# Fitting an antibody around a loop tyrosine

A tyrosine sat on a loop between two helices of the target, offering an aromatic ring for packing and a hydroxyl for hydrogen bonding. The target was the mitochondrial Cx9C motif-containing protein 4 of Clavispora lusitaniae, and the binder was an antibody Fv. Nothing was measured in a laboratory: a model predicted every structure, and its rating of the interface decided each outcome.

Target sequence: MSKPESCDENACKPFACAIQDCLIENGYNESKCTKAIDNLYKCCKQFYEENGPDAASVCCPKFNLLQLKLKQRSLGKIDAELIQSRK

Starting design: VH: EVQLVQSGAEVKKPGASVKVSCKASGYTSSFYSNHWVRQAPGQGLEWIGGIFILSGRAYYRRKFQGRVTMTADTSTSTVYMELSSLRSEDTAVYYCARLRDFFDGGAGYFAYWGQGTLVTVSS VL: DVQVTQSPSSLSASVGDRVTITCRSSQSIYQSDGKNLFSWYLHKPGKAPQLLIYDASNRASGVPDRFSGSGSGTDFTLTISSLQPEDFATYYCLQLNGRTFTFGQGTKVEIK

Backbone model:
Amino acid sequence: MSKPESCDENACKPFACAIQDCLIENGYNESKCTKAIDNLYKCCKQFYEENGPDAASVCCPKFNLLQLKLKQRSLGKIDAELIQSRK
Amino acid sequence: EVQLVQSGAEVKKPGASVKVSCKASGYTSSFYSNHWVRQAPGQGLEWIGGIFILSGRAYYRRKFQGRVTMTADTSTSTVYMELSSLRSEDTAVYYCARLRDFFDGGAGYFAYWGQGTLVTVSS
Amino acid sequence: DVQVTQSPSSLSASVGDRVTITCRSSQSIYQSDGKNLFSWYLHKPGKAPQLLIYDASNRASGVPDRFSGSGSGTDFTLTISSLQPEDFATYYCLQLNGRTFTFGQGTKVEIK
Repeated sequence: MSKPESCDENACKPFACAIQDCLIENGYNESKCTKAIDNLYKCCKQFYEENGPDAASVCCPKFNLLQLKLKQRSLGKIDAELIQSRK
Repeated sequence: EVQLVQSGAEVKKPGASVKVSCKASGYTSSFYSNHWVRQAPGQGLEWIGGIFILSGRAYYRRKFQGRVTMTADTSTSTVYMELSSLRSEDTAVYYCARLRDFFDGGAGYFAYWGQGTLVTVSS
Repeated sequence: DVQVTQSPSSLSASVGDRVTITCRSSQSIYQSDGKNLFSWYLHKPGKAPQLLIYDASNRASGVPDRFSGSGSGTDFTLTISSLQPEDFATYYCLQLNGRTFTFGQGTKVEIK
């Protein structure tokens, strides 16, 4: 597998930083950071739609985990066939 | 798999400063915080503080506030801890530690540890 | 400030013994998501600490099932059901309260 893209080079960095700020402010209580977490997952959905399922970023969960998280949070689904056809 | 590799042992005089580095090797998440923990001879583990690599935000145990500075270089996946105004009681092994990746679940525990860096403060 | 009191500070035991170590925190950290921000570590001289238990009761990957954790609120217990030769180490608990991490003072487990 290719080396993951640096988080500094990912458009999702502001959303990742927002989660970190929320965690610091709320004593690592993830349940108080739901909106920030959803915003990151939406950004990561777009990242994989644009770059394919084999892409990677330290700002985002791995493709299969993101797909599960999106389903669990009702944030849509990554279309793996559409992603591959763009390549 | 994350591995944390720390800089080598240091010998310092009282009043000096020391800067210890911790580089993550392999694929790593920058999402949760990196931390520093020390163990003085004959003593237990003591948490010093932590830093979020992405934002650069650091926070410290009150005891160390004013003497410790933590910084990060995301391009090299490296964090640093600088401790100033060293005293003999600062002689310890300094460990870097990292929380588990946010996406794997669970805050509040140190899943990954560096090998430790001995800092000796003596006249 | 949170205080975490670990007991005993040391103990001697034989291979096969059941070992129990306790930690008590001055403040409860039970969060609304049900997590206990409490973990256990093994530390041997010359080696980095090793995570054993997270969220009070979950074993970390690769940790033998003879290690178990329990407790909530302020009282937490690590149990080694049948002590093995490789289990001689110092054990530490850790609590996260707010953004502050606090270790217990450690329990040294020695072979009899």

Binder residues carry HC (heavy chain) or LC (light chain), and unprefixed residues belong to the target. Numbering is sequential along each chain, not by an antibody scheme.

The tyrosine, Y28, began surrounded by residues including HC S33, HC F52, HC Y59, HC L99 and LC L96. HC F31, HC F102 and HC F103 covered hydrophobic surface that included I19, I37 and L40. Each step mutated the baseline, the best design up to that point.

## Step 1

HC L99E with LC R99I was predicted to be beneficial, and became the baseline. The glutamate kept the leucine's contact with Y28 and added a hydrogen bond to it. The isoleucine lay against I24, as the arginine had, and also reached Y28. Both changes plausibly suited a partly polar, partly hydrophobic tyrosine, but their contributions were not separated.

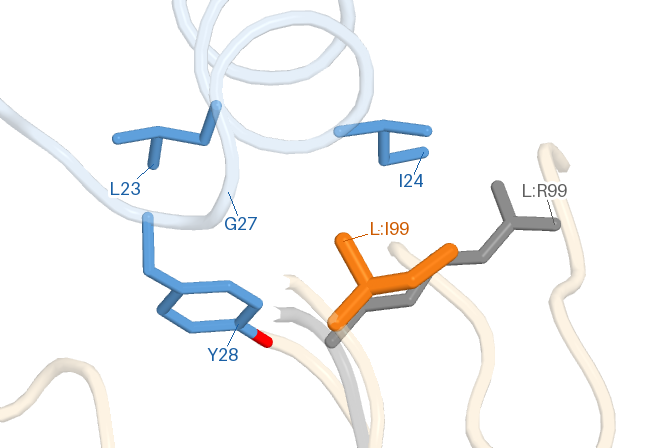
LC R99I near L23, I24, G27 and Y28, with the old side chain gray, the new one orange and target residues blue. These views use one predicted model apiece and draw its polar contacts as dashes; the text goes by what most predictions agree on, which may be fewer bonds.

## Step 2

HC R57K with HC E99G was probably inferior by the score. In CDR-H2, the arginine had formed salt bridges with D21 and E25 and rested on I24, whereas lysine kept only the D21 bridge. Glycine, lacking a side chain, gave up the glutamate's hold on Y28.

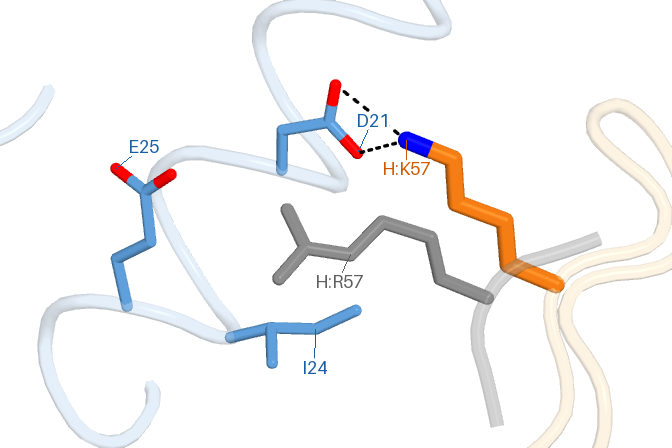
HC R57K beside D21, I24 and E25.

## Step 3

LC I29L with LC G98N was predicted to be neutral. Neither side chain at LC 29 engaged the target steadily, and the asparagine in CDR-L3 only grazed I24, G27 and Y28, little more than glycine had done.

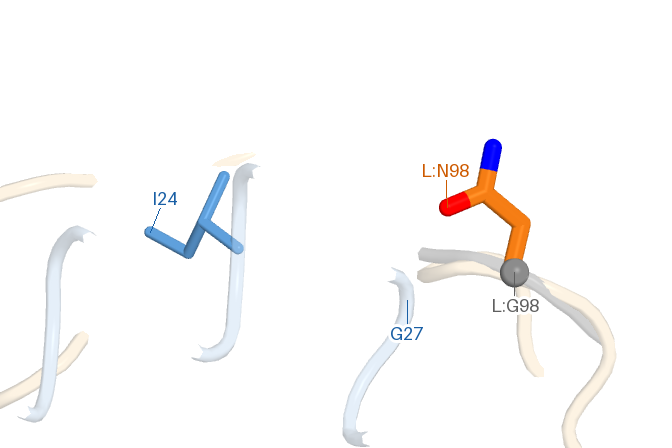
LC G98N near I24 and G27.

## Step 4

Together, HC S29N, HC R57K, HC E99G and HC G108H were predicted to be harmless. The E25 bridge and the glutamate's bond to Y28 vanished again, the asparagine settled against V58, and the histidine found no steady partner. The added mutations may have offset the pair from step 2, or that pair may have cost little.

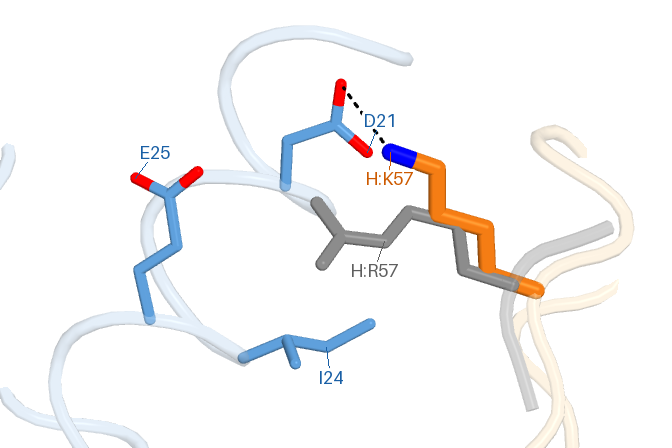
HC R57K with D21, I24 and E25.

## Step 5

The predicted effect of HC S33A with LC I29L was positive, and both were carried forward. Alanine in CDR-H1 surrendered the serine's hydrogen bond to Y28, while LC L29 stayed off the interface. The contacts did not explain the gain. Perhaps Y28, already bonded to HC Y59 and HC E99, had no use for another polar partner.

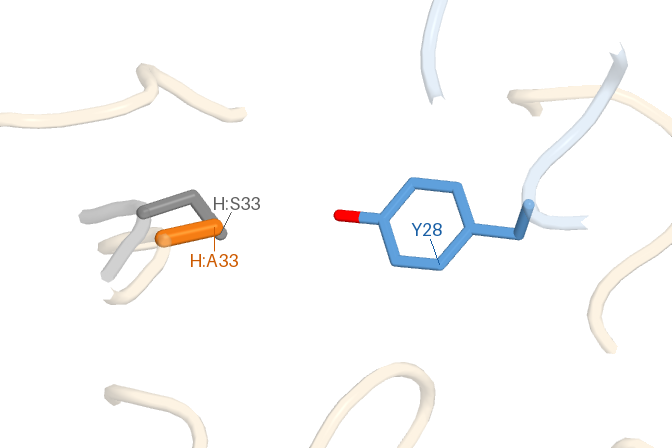
HC S33A next to Y28.

## Step 6

HC D104R, LC Q31R, LC N97Y and LC G98N were jointly expected to neither help nor hurt. HC R104 gained contact with L65. LC R31 bonded to the backbone of N26 instead of G27 and met N29, but its positive charge lay near K32, a possible offsetting cost. The CDR-L3 mutations added no firm contact.

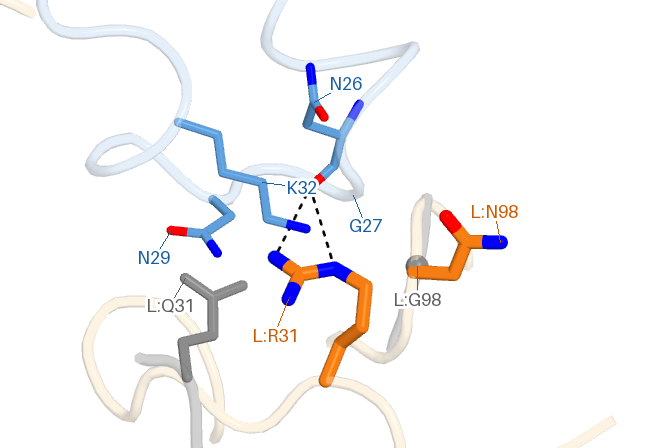
LC Q31R and LC G98N near N26, G27, N29 and K32, with the old binder overlaid on the new pose.

## Step 7

HC T28M, HC L54Q, HC R57N and LC I99M left the score about level. HC Q54 kept C7 but lost K13, A16 and C17, and HC N57 replaced the salt bridges with a hydrogen bond to D21. LC M99 spread from I24 onto G27 and Y28, possibly compensating, while HC 28 still only brushed V58.

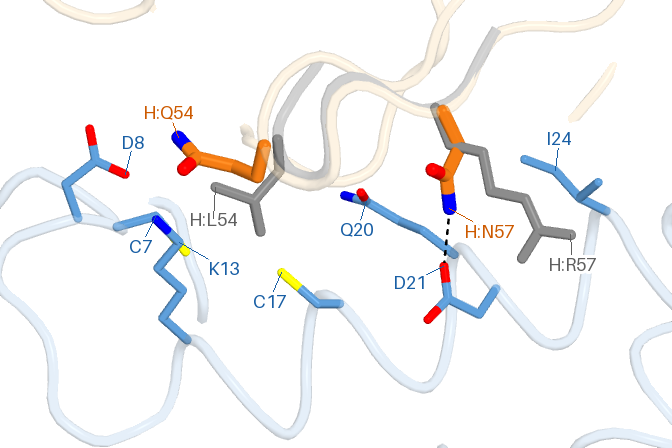
HC L54Q and HC R57N near C7, K13, C17, D21 and I24.

## Step 8

The prediction for HC A107L with LC Y30L was neutral. The larger CDR-H3 side chain reached L23 as well as Y28, but HC F52 lost L23, so packing may merely have changed hands. LC 30 had no steady contact before or after.

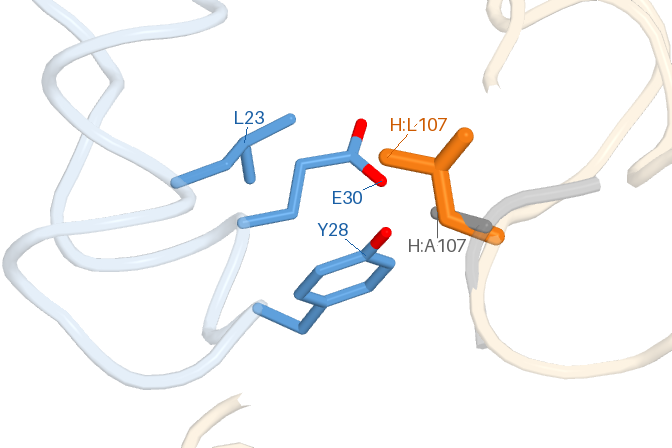
HC A107L beside L23, Y28 and E30.

## Step 9

HC A107I with LC I99R was predicted to be harmless. Isoleucine added L23 and E30 to the alanine's Y28 contact, and the restored arginine kept I24 and paired with E25. However, HC F52 lost L23 and HC Y59 lost its packing against Y28, suggesting another even trade.

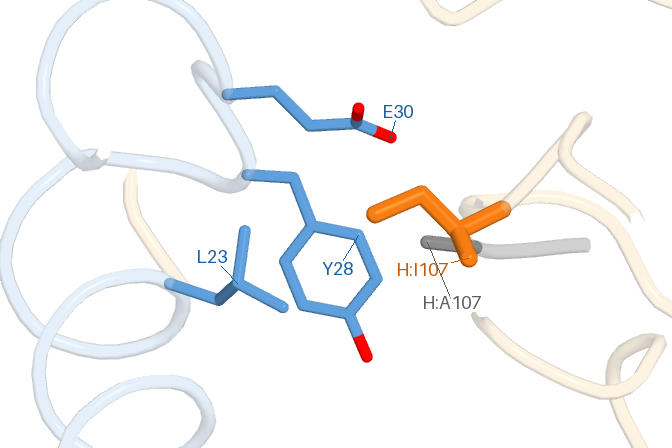
HC A107I beside L23, Y28 and E30.

## Step 10

HC E99Q with LC Q31H was expected to hurt. Glutamine preserved both the packing and the hydrogen bond with Y28, while the histidine in CDR-L1 exchanged a bond to the G27 backbone for contact with N29. That lost bond could have been responsible, as could an amide accepting hydrogen bonds more weakly than a carboxylate.

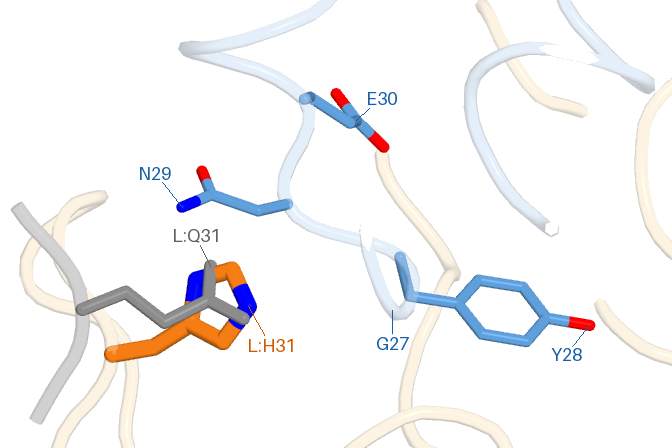
LC Q31H near G27, Y28, N29 and E30.

## Step 11

HC R57A with LC Q31S had a slightly negative predicted effect. Alanine abandoned the bridges to D21 and E25 and scarcely reached I24, and serine lost the G27 backbone bond. Both side chains were probably too short to reach the old partners.

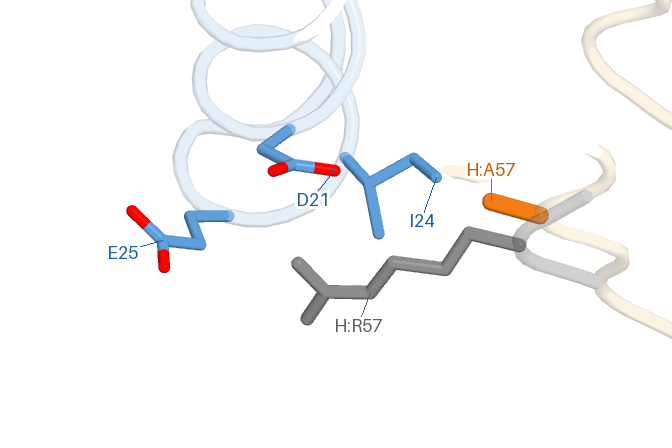
HC R57A with D21, I24 and E25.

## Step 12

HC A33S with LC L96N was predicted to be deleterious. Serine regained its hydrogen bond to Y28, but asparagine only skimmed the tyrosine that the leucine had pressed against. Read alongside step 5, this suggested a preference for nonpolar side chains here, although neither mutation was tested alone.

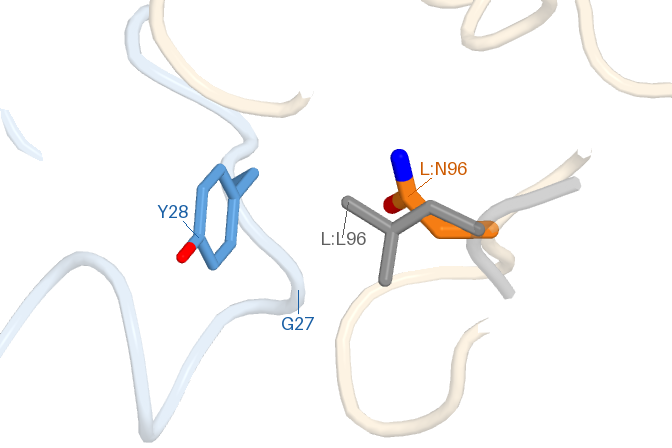
LC L96N near G27 and Y28.

## Step 13

The combination of HC Y32D, HC D104R, LC D33N and LC G98N was superior by the score, and became the baseline. HC R104 reached L65, which the aspartate had not. HC D32 made no steady contact, and both asparagines stayed peripheral. Nearby, HC S29 gained a hydrogen bond to the V58 backbone, and the HC F31 backbone gained one to Q20.

Removing the negative charge at LC 33 may have eased repulsion from E30. The other mutations could also have contributed, though HC D104R and LC G98N had brought no net gain in different company in step 6.

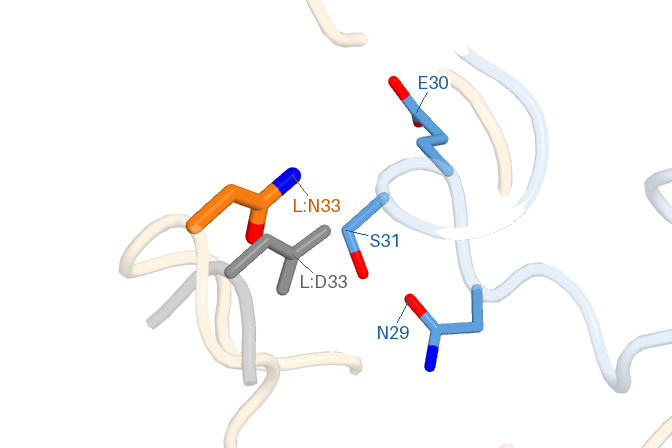
LC D33N near N29, E30 and S31.

## Step 14

HC S29W, HC L54Y, HC Y59M and HC G108L were together predicted to be very harmful. HC Y54 touched K13 and V58 but lost the leucine's contacts with C7, A16, C17 and Q20, perhaps because the ring was too bulky. Methionine dropped the hydrogen bond to Y28, and tryptophan dropped the one to V58. New packing by HC W29 on K62 and HC L108 on Y28 did not rescue the design.

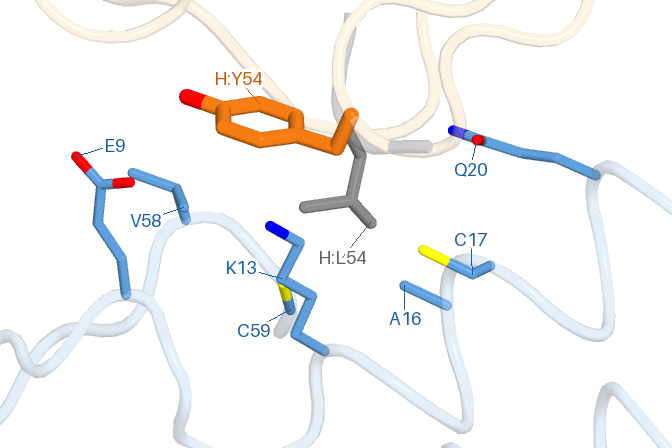
HC L54Y near K13, A16, C17, Q20 and V58.

## Step 15

HC A107L with LC Q31R was slightly inferior by the score. Leucine extended from Y28 to L23 and E30, while HC F102 lost L23 and LC K35 lost its salt bridge with E30. Arginine forfeited the glutamine's contacts with N29 and the Y28 backbone. Bulk at HC 107 again seemed to come at its neighbors' expense.

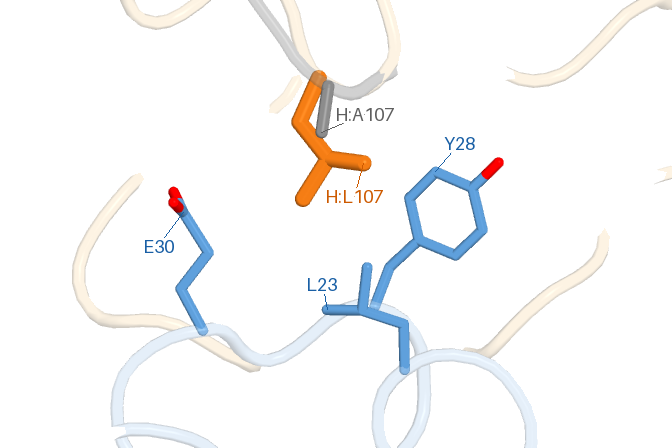
HC A107L with L23, Y28 and E30.

## Step 16

The predicted effect of the reversions HC E99L and LC N33D was strongly negative. Leucine could not hydrogen bond through its side chain and no longer held Y28 at all. Aspartate touched S31 but returned a negative charge to the vicinity of E30. Either could have mattered, since each undid part of an earlier gain.

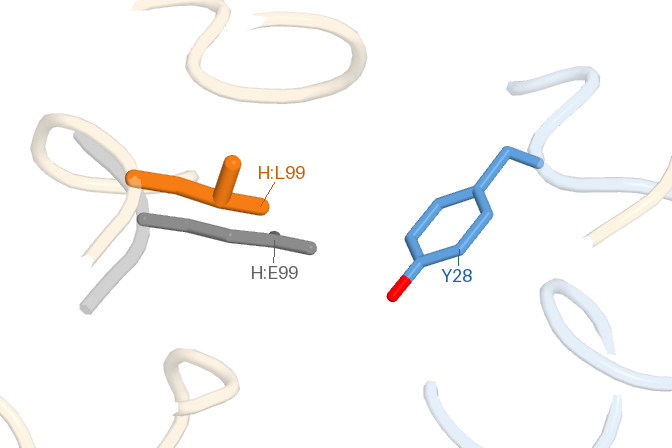
HC E99L next to Y28.

## Step 17

HC S30Y with HC F52L was predicted to be harmful. The tyrosine, like the serine, only brushed Q20 and V58. Leucine kept Q20 and I24 but lost L23 and Y28, suggesting that the phenyl ring had helped span helix and loop.

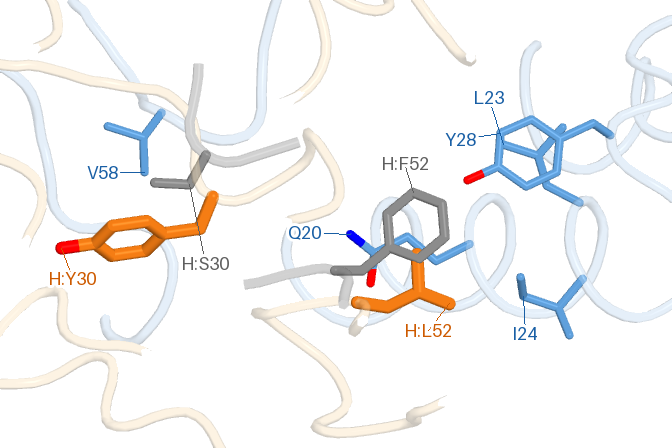
HC F52L and HC S30Y near Q20, L23, I24, Y28 and V58.

## Step 18

Pairing HC F52Y with HC G108F was expected to hurt. Tyrosine added only a hydroxyl, yet it too lost L23 and Y28. HC F108 lay against Y28 and E30, where glycine had hardly engaged. The hydroxyl may have fitted poorly, or the new ring may have crowded the site.

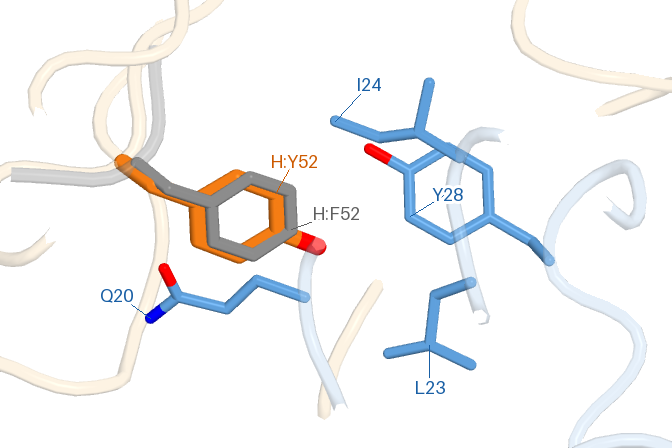
HC F52Y beside Q20, L23, I24 and Y28.

## Step 19

HC T28S with LC N98G was predicted to be neutral, so the baseline stood. Both positions remained marginal, with HC S28 grazing V58 and LC G98 grazing G27. The asparagine therefore seemed dispensable to the gain in step 13.

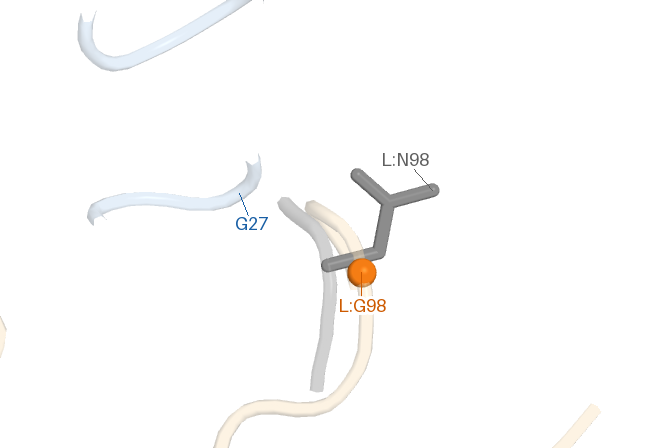
LC N98G near G27.

## The resulting design

The design from step 13 was the best overall, and was far superior to the start by the score, with a confidently predicted interface. It carried HC Y32D, HC S33A, HC L99E, HC D104R, LC I29L, LC D33N, LC G98N and LC R99I.

Final design: VH: EVQLVQSGAEVKKPGASVKVSCKASGYTSSFDANHWVRQAPGQGLEWIGGIFILSGRAYYRRKFQGRVTMTADTSTSTVYMELSSLRSEDTAVYYCARERDFFRGGAGYFAYWGQGTLVTVSS VL: DVQVTQSPSSLSASVGDRVTITCRSSQSLYQSNGKNLFSWYLHKPGKAPQLLIYDASNRASGVPDRFSGSGSGTDFTLTISSLQPEDFATYYCLQLNNITFTFGQGTKVEIK

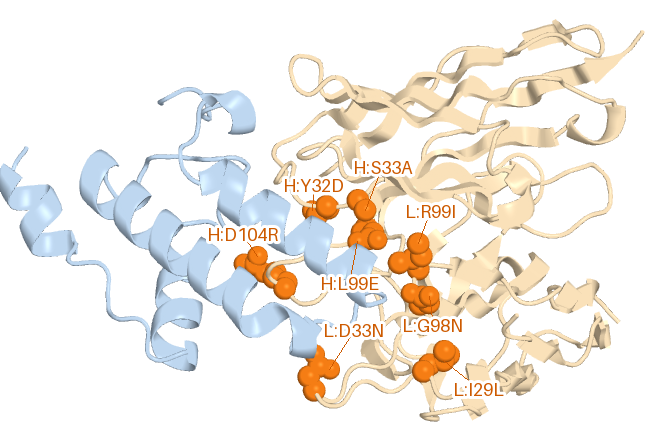
The whole final complex, with the target pale blue, the binder pale orange and side chains that differ from the start as orange spheres.

## What the predictions favored

Because mutations always came in groups, preferences at single positions remained inferences. Above all, the predictions favored enclosing Y28 with nonpolar side chains (HC F52, HC A107, LC L96 and LC F101) while giving it hydrogen bonds from HC Y59 and HC E99. Replacing that glutamate usually accompanied a decline, with step 4 the exception. Alanine appeared preferable to serine at HC 33.

Along the adjoining helix, the favored design had phenylalanine at HC 52, leucine at HC 54, a serine at HC 55 bonded to Q20, and an arginine at HC 57 facing D21 and E25. Glutamine at HC 54 and lysine or asparagine at HC 57 were tolerated in some combinations. HC F31, HC F102 and HC F103 covered hydrophobic surface but were never varied. Beside the tyrosine's loop, the predictions leaned toward a backbone-bonding glutamine at LC 31 and an uncharged residue at LC 33.

The changes to avoid, by these predictions, were replacing HC F52, making LC 96 polar, and combining bulky substitutions with loss of the HC Y59 hydroxyl. Enlarging HC 107 brought no predicted benefit, as each time it gained contacts, neighboring residues lost some of theirs.